Engineer: The face we want to bind is awkward. It is the edge of a β-strand, where polar threonines alternate with acidic glutamates, next to loops that offer a proline, a valine and the chain's first methionine. A binder has to satisfy backbone, negative charge and small greasy patches all at once. How do we learn which side chains do that?

Analyst: By changing them and comparing each candidate with the best design so far, the template. Bear in mind that the structures and the effects on binding alike are computed, read from how a structure prediction model rates the interface; none is measured.

Engineer: The target is a bacterial biotin/lipoyl attachment protein, a small domain that carries its cofactor on a lysine. The binder is a nanobody, and both chains are numbered sequentially.

Target sequence: MATTEVTSEVIGSVWKVEKAAGDALAEGDLIMILESMKMEIPVEAPVAGTLSELKVAPEDSVEEDQVLCLIES

Starting binder, our first template: QVQLVESGGGLVQPGGSLRLSCAASGFTTSTYTMAWFRQAPGKEREGVSWLGARRNVRTYVDSVKDRFTISRHNANNTVYLQMNMLKPEDTAIYYCAALERIGFLYDSSEVAYWGQGTQVTVSS

A model of the two together, with the target as the first chain:
């Protein structure tokens, strides 16, 4: 069993969240969309697994390298 | 010529901390998935943590989650493993590795390059 931290590449905010805790994920699945400098930045699953925790919600501010969610595999 | 050189191992008391370093030469660490493996006496070598080539995706086995942190410093081409709240069960030789892909690598046959290892001993 391993846990993967999915982090933000940008400073910005959470625009949409497309998945919920407990959802199954395939590699490449869209988890959420961030907004940075008026650009939409998709956050995709880097590995397959179960979305075990969301650490952010829509409208939350995010920092570069901030952990957004966890995937258990 | 590719080389991975680990350092930072040693003897530490339970609850203590160590930071392992893996200095790479002959390639750029950001182009590979970098990982730490460990081998305890009498046991098979096992993966501990992985750092993806792009986006710095970090993966940890559950036994070290929240205690160990993997990181990369591109300016010196070095990968680190910060180990906190160490337990006797963490006693092992720790190896740096470069892998051809990220994922569930329970099989070390996907490792392209190994370091020689650094001993970590957690004992009172």
């Amino acid at each position: 069993m391993a846990t993967t931290e999915v982090t933000s590449e940008v400073i910005g905010s959470v625009w949409k969240v497309e998945k919920a805790a407990g959802d199954a994920l395939a590699e490449g699945d869209l988890i959420m969309i961030l907004e940075s400098m008026k650009m939409e930045i998709p956050v995709e699953a880097p590995v397959a697994g179960t979305l075990s925790e969301l650490k952010v919600a829509p409208e939350d501010s995010v920092e570069e390298d901030q952990v957004l969610c966890l995937i258990e595999s | 010529q590719v080389q991975l050189v680990e350092s930072g191992g040693g003897l530490v008391q339970p609850g203590g901390s160590l930071r392992l370093s893996c200095a790479a030469s002959g390639f750029t660490t950001s182009t590979y998935t970098m990982a730490w493996f460990r081998q305890a006496p009498g046991k098979e070598r096992e993966g501990v943590s992985w750092l993806g080539a792009r986006r710095n995706v970090r993966t940890y086995v559950d036994s070290v989650k929240d205690r160990f942190t993997i990181s990369r410093h591109n300016a010196n081409n070095t990968v680190y493993l910060q180990m906190n709240m160490l337990k006797p069960e963490d006693t092992a030789i720790y190896y740096c590795a470069a892998l051809e892909r990220i994922g569930f690598l329970y099989d070390s046959s996907e490792v392209a390059y190994w370091g020689q290892g650094t001993q970590v001993t957690v004992s009172s």

Engineer: Start in CDR2, with glycine in place of Arg58. The arginine pairs backbone to backbone with the target's Glu5 and forms a salt bridge with it. Is the glycine variant a gain or a loss for binding, in your view?

Analyst: Seemingly a loss, by the prediction, so the template stands. Gly58 has no reliably modelled position. Glycine carries no charge to answer Glu5, which probably accounts for some of the damage.

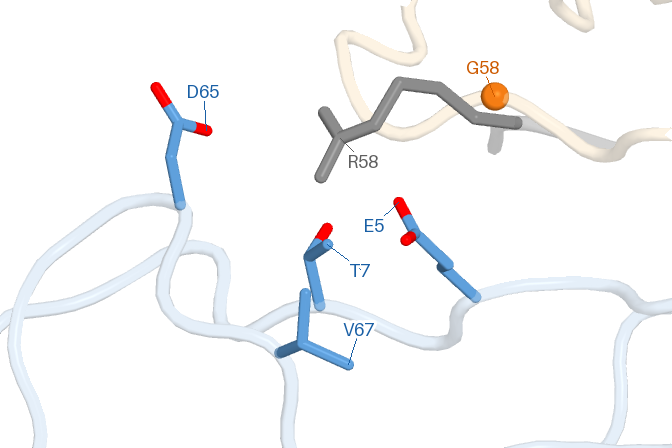
Glycine (orange) in place of Arg58 (gray), with target residues Glu5, Thr7, Asp65 and Val67 in blue. The close-ups each come from a single predicted structure, whose polar contacts are dashed; the description keeps to bonds found in a majority of the models.

Engineer: Next door, Thr59 hydrogen-bonds to the target's Thr4 and packs against it. Give me a call on glutamine in place of Thr59: keep, cut, or indifferent?

Analyst: Cut; predicted binding worsens, and Thr59 stays. The model can't place Gln59 with confidence. Glutamine is also polar, so its greater size is the likelier problem.

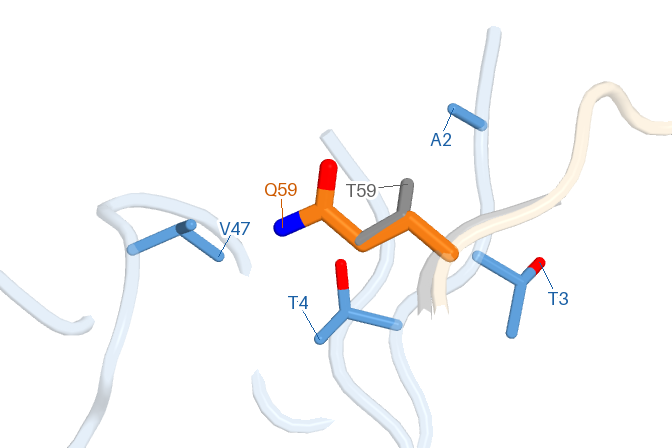
Glutamine in place of Thr59, near target residues Ala2, Thr3, Thr4 and Val47.

Engineer: Val57, also in CDR2, packs against the target's Pro46. Is leucine in place of Val57 an upgrade over the template for binding?

Analyst: No, it's a predicted downgrade, and valine remains. Leu57 gets no dependable placement. Both residues are greasy, so the extra bulk may be what this spot tolerates poorly.

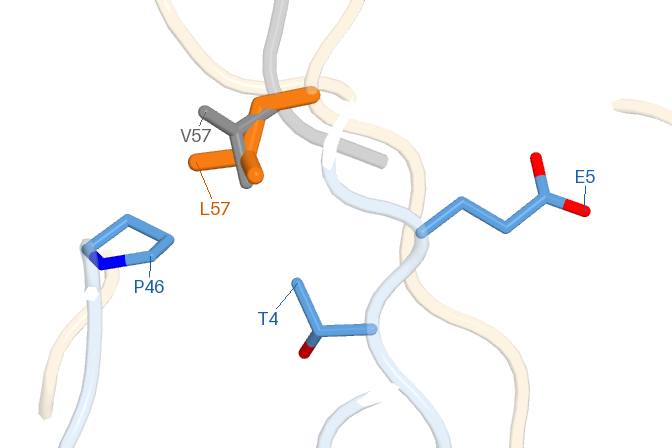
Leucine in place of Val57, near target residues Thr4, Glu5 and Pro46.

Engineer: Over to CDR3, where Tyr106 only grazes the target's Met1. Is methionine in place of Tyr106 a gain or a loss?

Analyst: Seemingly neither; the prediction is a wash, and the template is unchanged. Met106 makes no lasting contact with the target. With so little touching beforehand, there was probably little to lose.

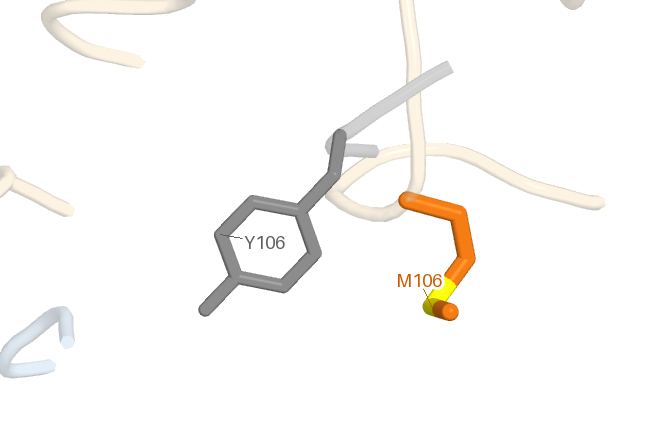
Methionine in place of Tyr106, with no target residue close enough to be drawn.

Engineer: Now a double change in CDR2: methionine in place of Arg58 and isoleucine in place of Thr59. That touches both the Glu5 salt bridge and the Thr4 hydrogen bond. Keep, cut, or indifferent?

Analyst: Cut; binding is expected to worsen, so neither change is carried forward. Neither new residue is placed confidently. Both are greasy where the template offers charge and polarity, a plausible reason, though the pair can't be split into separate effects.

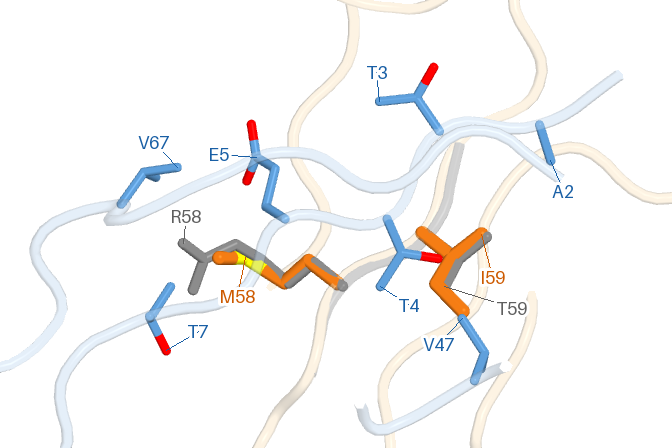
Methionine in place of Arg58 and isoleucine in place of Thr59, near target residues including Thr3, Thr4 and Glu5.

Engineer: Arg55, another CDR2 residue, packs against the target's Glu9 and forms a salt bridge with it. Take glycine in place of Arg55 together with phenylalanine in place of Arg58, the partner of Glu5. Is that an upgrade?

Analyst: No, it's a downgrade in the prediction, and both arginines stay. The model is unsure of both new residues. Two positive charges facing glutamates are gone, which may well hurt, but this candidate can't say which one matters more.

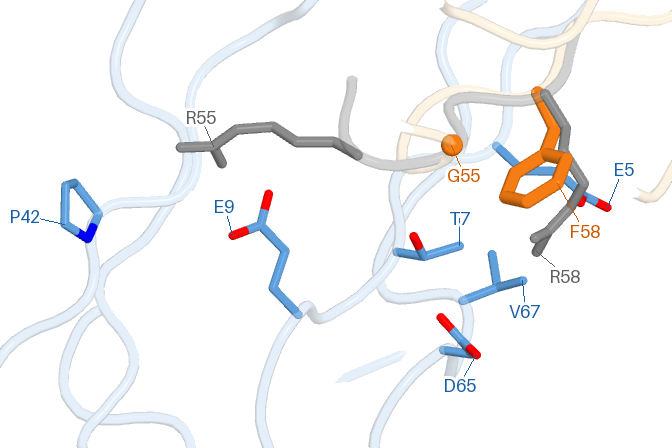
Glycine in place of Arg55 and phenylalanine in place of Arg58, near target residues including Glu5, Thr7 and Glu9.

Engineer: Same two positions, same template contacts with Glu9 and Glu5, but histidine in place of Arg55 and serine in place of Arg58. Gain or loss?

Analyst: Seemingly a loss, as modelled, and the template holds. Neither His55 nor Ser58 has a trustworthy placement. Serine is uncharged and histidine is often neutral, so weaker charge pairing is a fair guess for the two together.

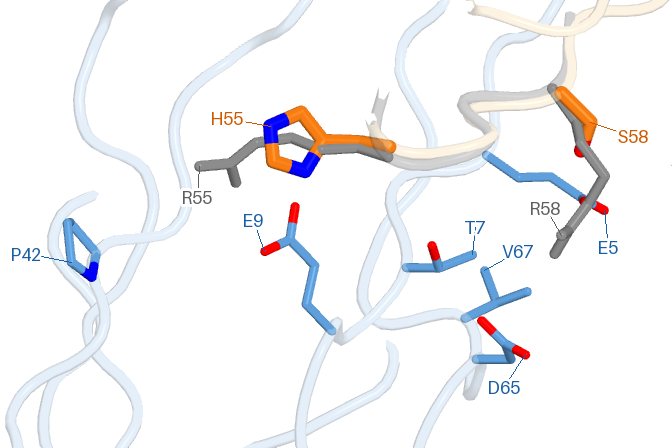
Histidine in place of Arg55 and serine in place of Arg58, near target residues including Glu5, Thr7 and Glu9.

Engineer: Proline in place of Arg101, then. This CDR3 arginine has no stable contact with the target. Keep, cut, or indifferent?

Analyst: Indifferent; predicted binding is flat, and Arg101 stays. Pro101 has no stable contact either, which fits a position that seems to sit outside the working interface.

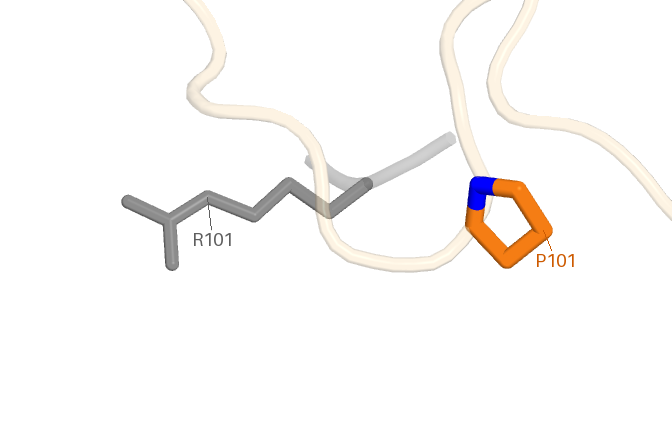
Proline in place of Arg101, with no target residue close enough to be drawn.

Engineer: Consider leucine in place of Val57, which packs on Pro46, joined with glycine in place of Tyr106, which grazes Met1. Is the pair an upgrade over the template?

Analyst: No, the model calls it a downgrade, and neither change is adopted. Both new residues lack a confident position. The leucine was predicted to hurt when tried alone, so it may suffice to explain this; what the glycine adds is unknown.

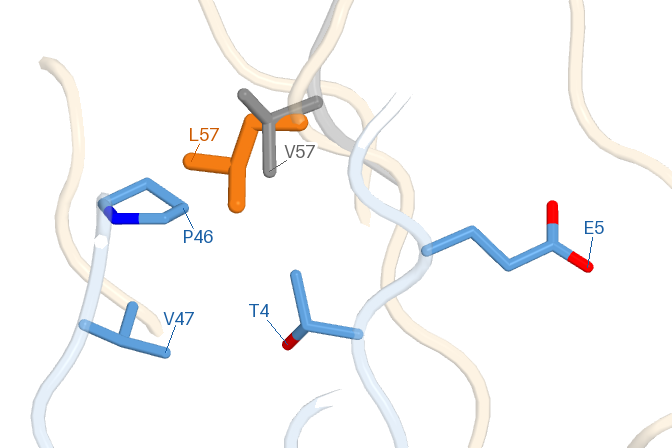
The leucine in place of Val57 from this paired candidate, near target residues Thr4, Glu5, Pro46 and Val47.

Engineer: Glycine in place of Arg55 alone, leaving Arg58 intact. We would give up Arg55's packing and salt bridge with Glu9. Gain or loss?

Analyst: Seemingly a gain, and a large one in the prediction; Gly55 enters the template. It merely brushes the target's Thr7, but neighboring Arg54 now packs on Glu9 and forms the salt bridge, while Asn56 gains backbone pairing with Thr7. Perhaps one arginine serves Glu9 better without another beside it.

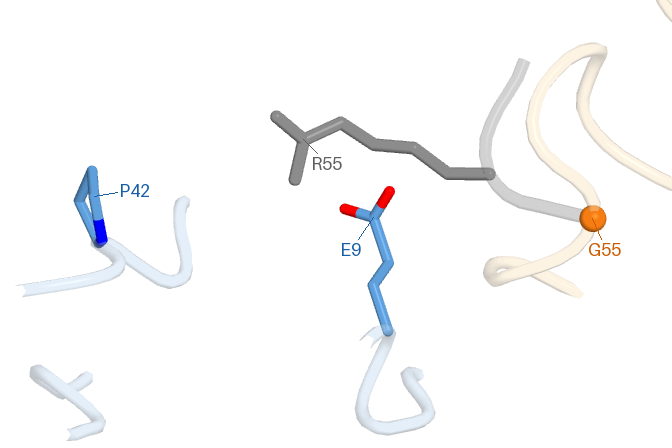
Glycine in place of Arg55, near target residues Glu9 and Pro42.

Engineer: In this template, Asn56 of CDR2 bonds to Thr7 through its backbone, and also hydrogen-bonds to Glu9 and packs on it. Tyrosine in place of Asn56: keep, cut, or indifferent?

Analyst: Cut; binding is predicted to worsen, and Asn56 stays. Tyr56 keeps the Thr7 backbone bonds, packs on Ser8, Glu9, Glu64 and Asp65, and hydrogen-bonds to Glu64. In CDR3, Ile102 packs on Pro46 and Tyr106 bonds to Ala2's backbone. The longer contact list doesn't explain the loss, though the hydrogen bond to Glu9 is gone.

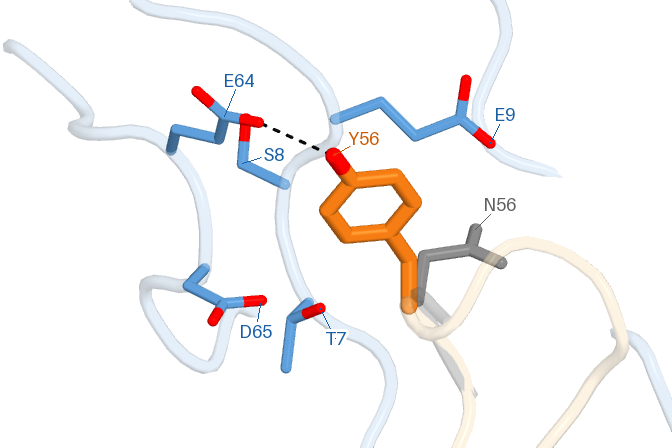
Tyrosine in place of Asn56, near target residues Thr7, Ser8, Glu9, Glu64 and Asp65.

Engineer: Valine in place of Asn56 plus threonine in place of Arg58. That puts the Thr7 and Glu9 contacts of one, and the Glu5 contacts of the other, at stake. An upgrade?

Analyst: No, it's a steep downgrade by prediction, and the template is untouched. Neither residue is placed reliably. Valine's side chain can't hydrogen-bond and threonine has no charge, so both may contribute; their shares can't be separated.

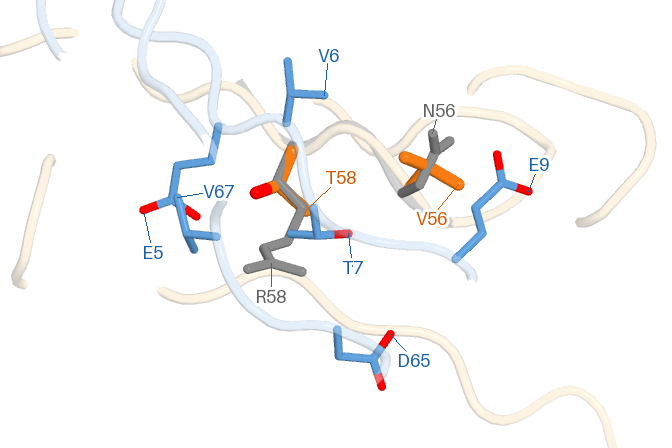
Valine in place of Asn56 and threonine in place of Arg58, near target residues including Glu5, Thr7 and Glu9.

Engineer: Serine in place of Gly55, a tiny addition at a residue that only brushes Thr7. Gain or loss?

Analyst: Seemingly a loss, and a heavy one in the model, so Gly55 stays. Ser55 has no confident position. The contacts don't show why so small a change costs so much; perhaps even a short side chain is unwelcome here.

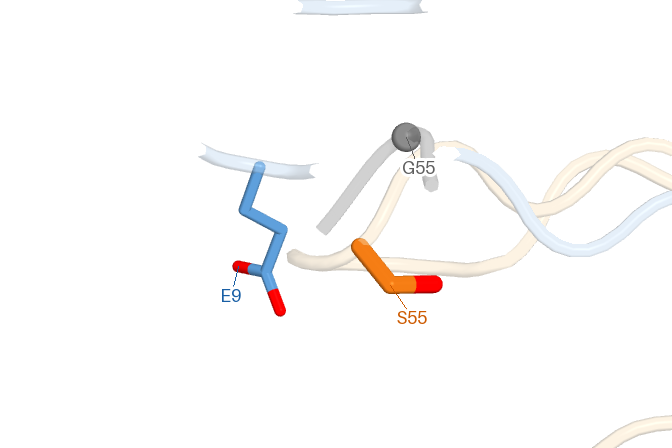
Serine in place of Gly55, near target residue Glu9.

Engineer: Tryptophan in place of Asn56, with its Thr7 and Glu9 contacts, and leucine in place of Phe104, a CDR3 residue that lightly touches the target's Val47. Keep, cut, or indifferent?

Analyst: Cut; computed binding drops sharply, and neither change is kept. Trp56 retains the Thr7 backbone bonds and packs on Glu9, but Leu104 has no stable contact and Arg54 loses its packing and salt bridge with Glu9. That lost charge pair is a likely factor, though which change disturbs it is unclear.

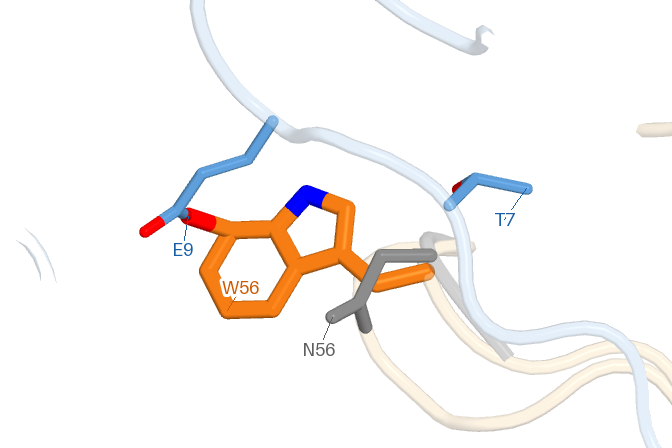
The tryptophan in place of Asn56 from this paired candidate, near target residues Thr7 and Glu9.

Engineer: Serine in place of Gly103, a CDR3 residue with no stable target contact. Is it an upgrade over the template?

Analyst: Yes, it's a predicted upgrade, and Ser103 joins the template. It lightly touches the target's Glu27 and Val47. A small polar side chain suits a spot near a glutamate, though such faint contact explains the gain only in part.

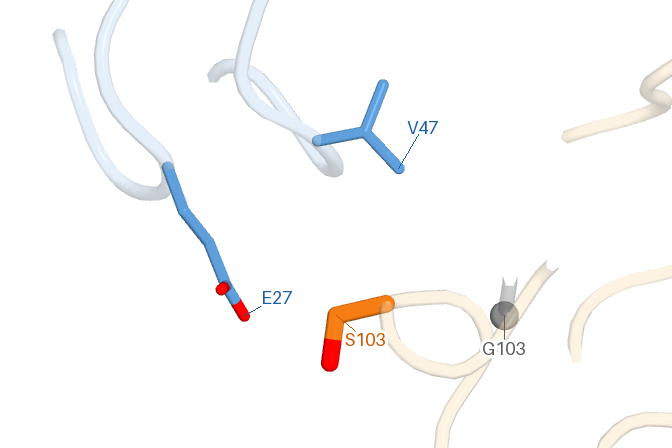
Serine in place of Gly103, near target residues Glu27 and Val47.

Engineer: With Ser103 present, revisit tyrosine in place of Asn56, whose contacts are still Thr7 and Glu9. Gain or loss?

Analyst: Seemingly neither; predicted binding is level, so Asn56 remains. Tyr56 again keeps the Thr7 bonds, packs on Ser8, Glu9 and Glu64, and hydrogen-bonds to Glu64, while Arg54 no longer packs on Glu9. New contacts may simply offset lost ones.

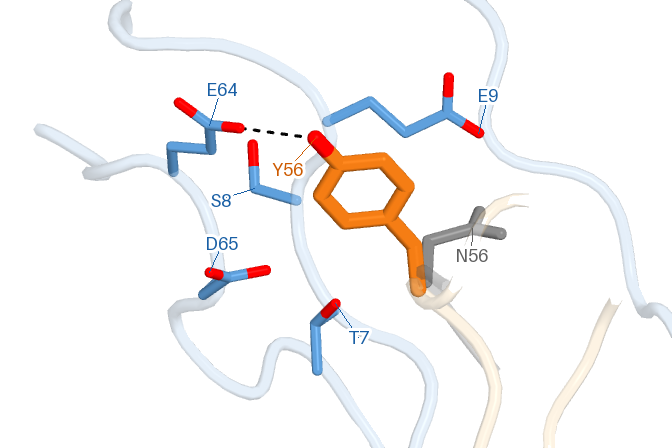
Tyrosine in place of Asn56 in the template with Ser103, near target residues Thr7, Ser8, Glu9, Glu64 and Asp65.

Engineer: Two CDR3 changes: phenylalanine in place of Leu105, which skims Val47, and arginine in place of Tyr106, which now packs on Ala2 and hydrogen-bonds to its backbone. Keep, cut, or indifferent?

Analyst: Keep; binding is predicted to improve, and both enter the template. Phe105 packs on the target's Ala2, Val47 and Ser73. Arg106 packs on Ser73 and hydrogen-bonds to its backbone, and Ser103 now hydrogen-bonds to Glu27. The larger aromatic probably covers more of the greasy patch, but the two changes aren't separated.

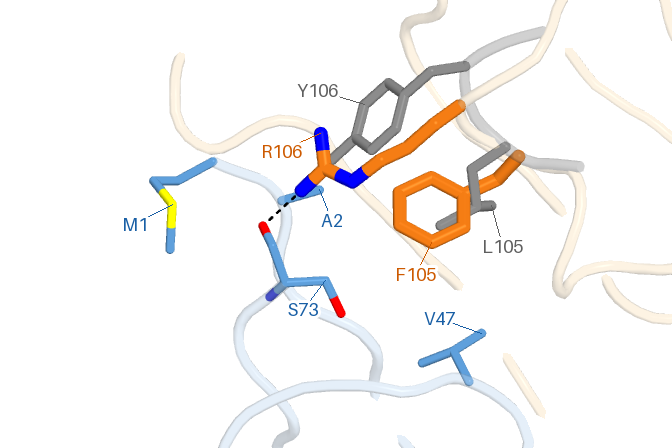
Phenylalanine in place of Leu105 and arginine in place of Tyr106, near target residues Met1, Ala2, Val47 and Ser73.

Engineer: Histidine in place of Asn56, the Thr7 and Glu9 partner, with tyrosine in place of Ile102, which lightly touches Pro46 and Val47. An upgrade?

Analyst: No, it's a severe downgrade in the prediction, and the template stands. Neither residue is confidently placed. Both are bulkier than what they replace, a possible cause, but blame can't be assigned between them.

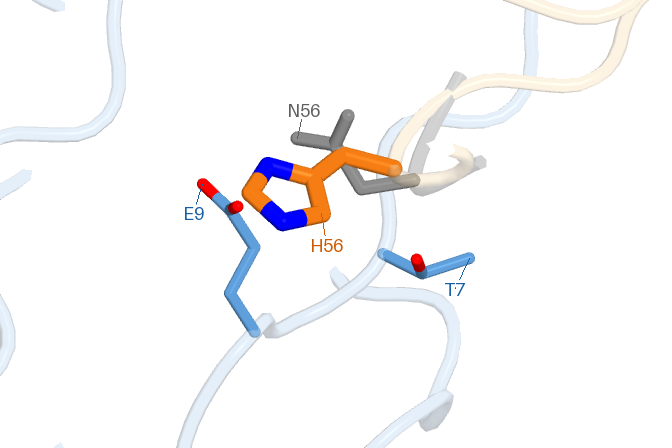
The histidine in place of Asn56 from this paired candidate, near target residues Thr7 and Glu9.

Engineer: Which design comes out on top?

Analyst: The template with Gly55, Ser103, Phe105 and Arg106, predicted to bind far better than the starting design.

Final binder: QVQLVESGGGLVQPGGSLRLSCAASGFTTSTYTMAWFRQAPGKEREGVSWLGARGNVRTYVDSVKDRFTISRHNANNTVYLQMNMLKPEDTAIYYCAALERISFFRDSSEVAYWGQGTQVTVSS

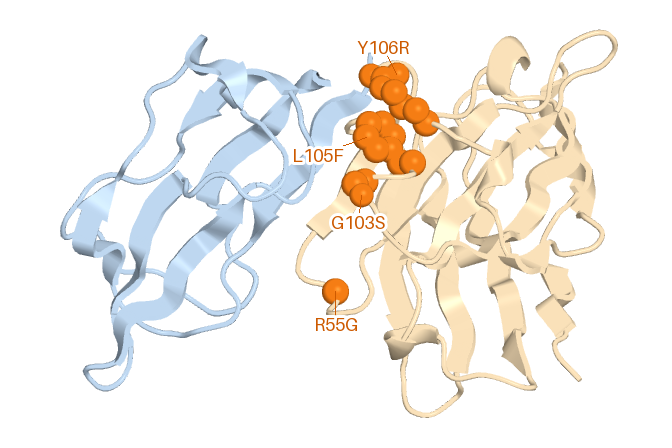
The whole final complex, target pale blue and binder pale orange, with the side chains that differ from the start as orange spheres.

Engineer: So what does this target want from a binder?

Analyst: The predictions favor a CDR2 that runs along the strand and matches its charges. Position 58 wants arginine for Glu5: every replacement is predicted to hurt, though only glycine was tested alone. Position 54 wants a positive charge for Glu9, and position 55 wants glycine. Position 56 favors asparagine; tyrosine ranges from worse to level, and valine, tryptophan and histidine appear only in poor pairs. Position 57 wants compact, greasy valine for Pro46, and 59 wants small, polar threonine for Thr4.

Engineer: And CDR3?

Analyst: A small polar residue at 103, near Glu27. Phenylalanine at 105 and arginine at 106 are favored as a pair, covering Ala2, Val47 and Ser73. Position 101 looks indifferent to the one change tried. What to avoid is losing positive charge opposite the glutamates, adding a side chain at 55, or enlarging 57. One untested concern is the binder's Asp62: it bonds to Met1 and Thr3 but sits near the target's Glu72, a like charge.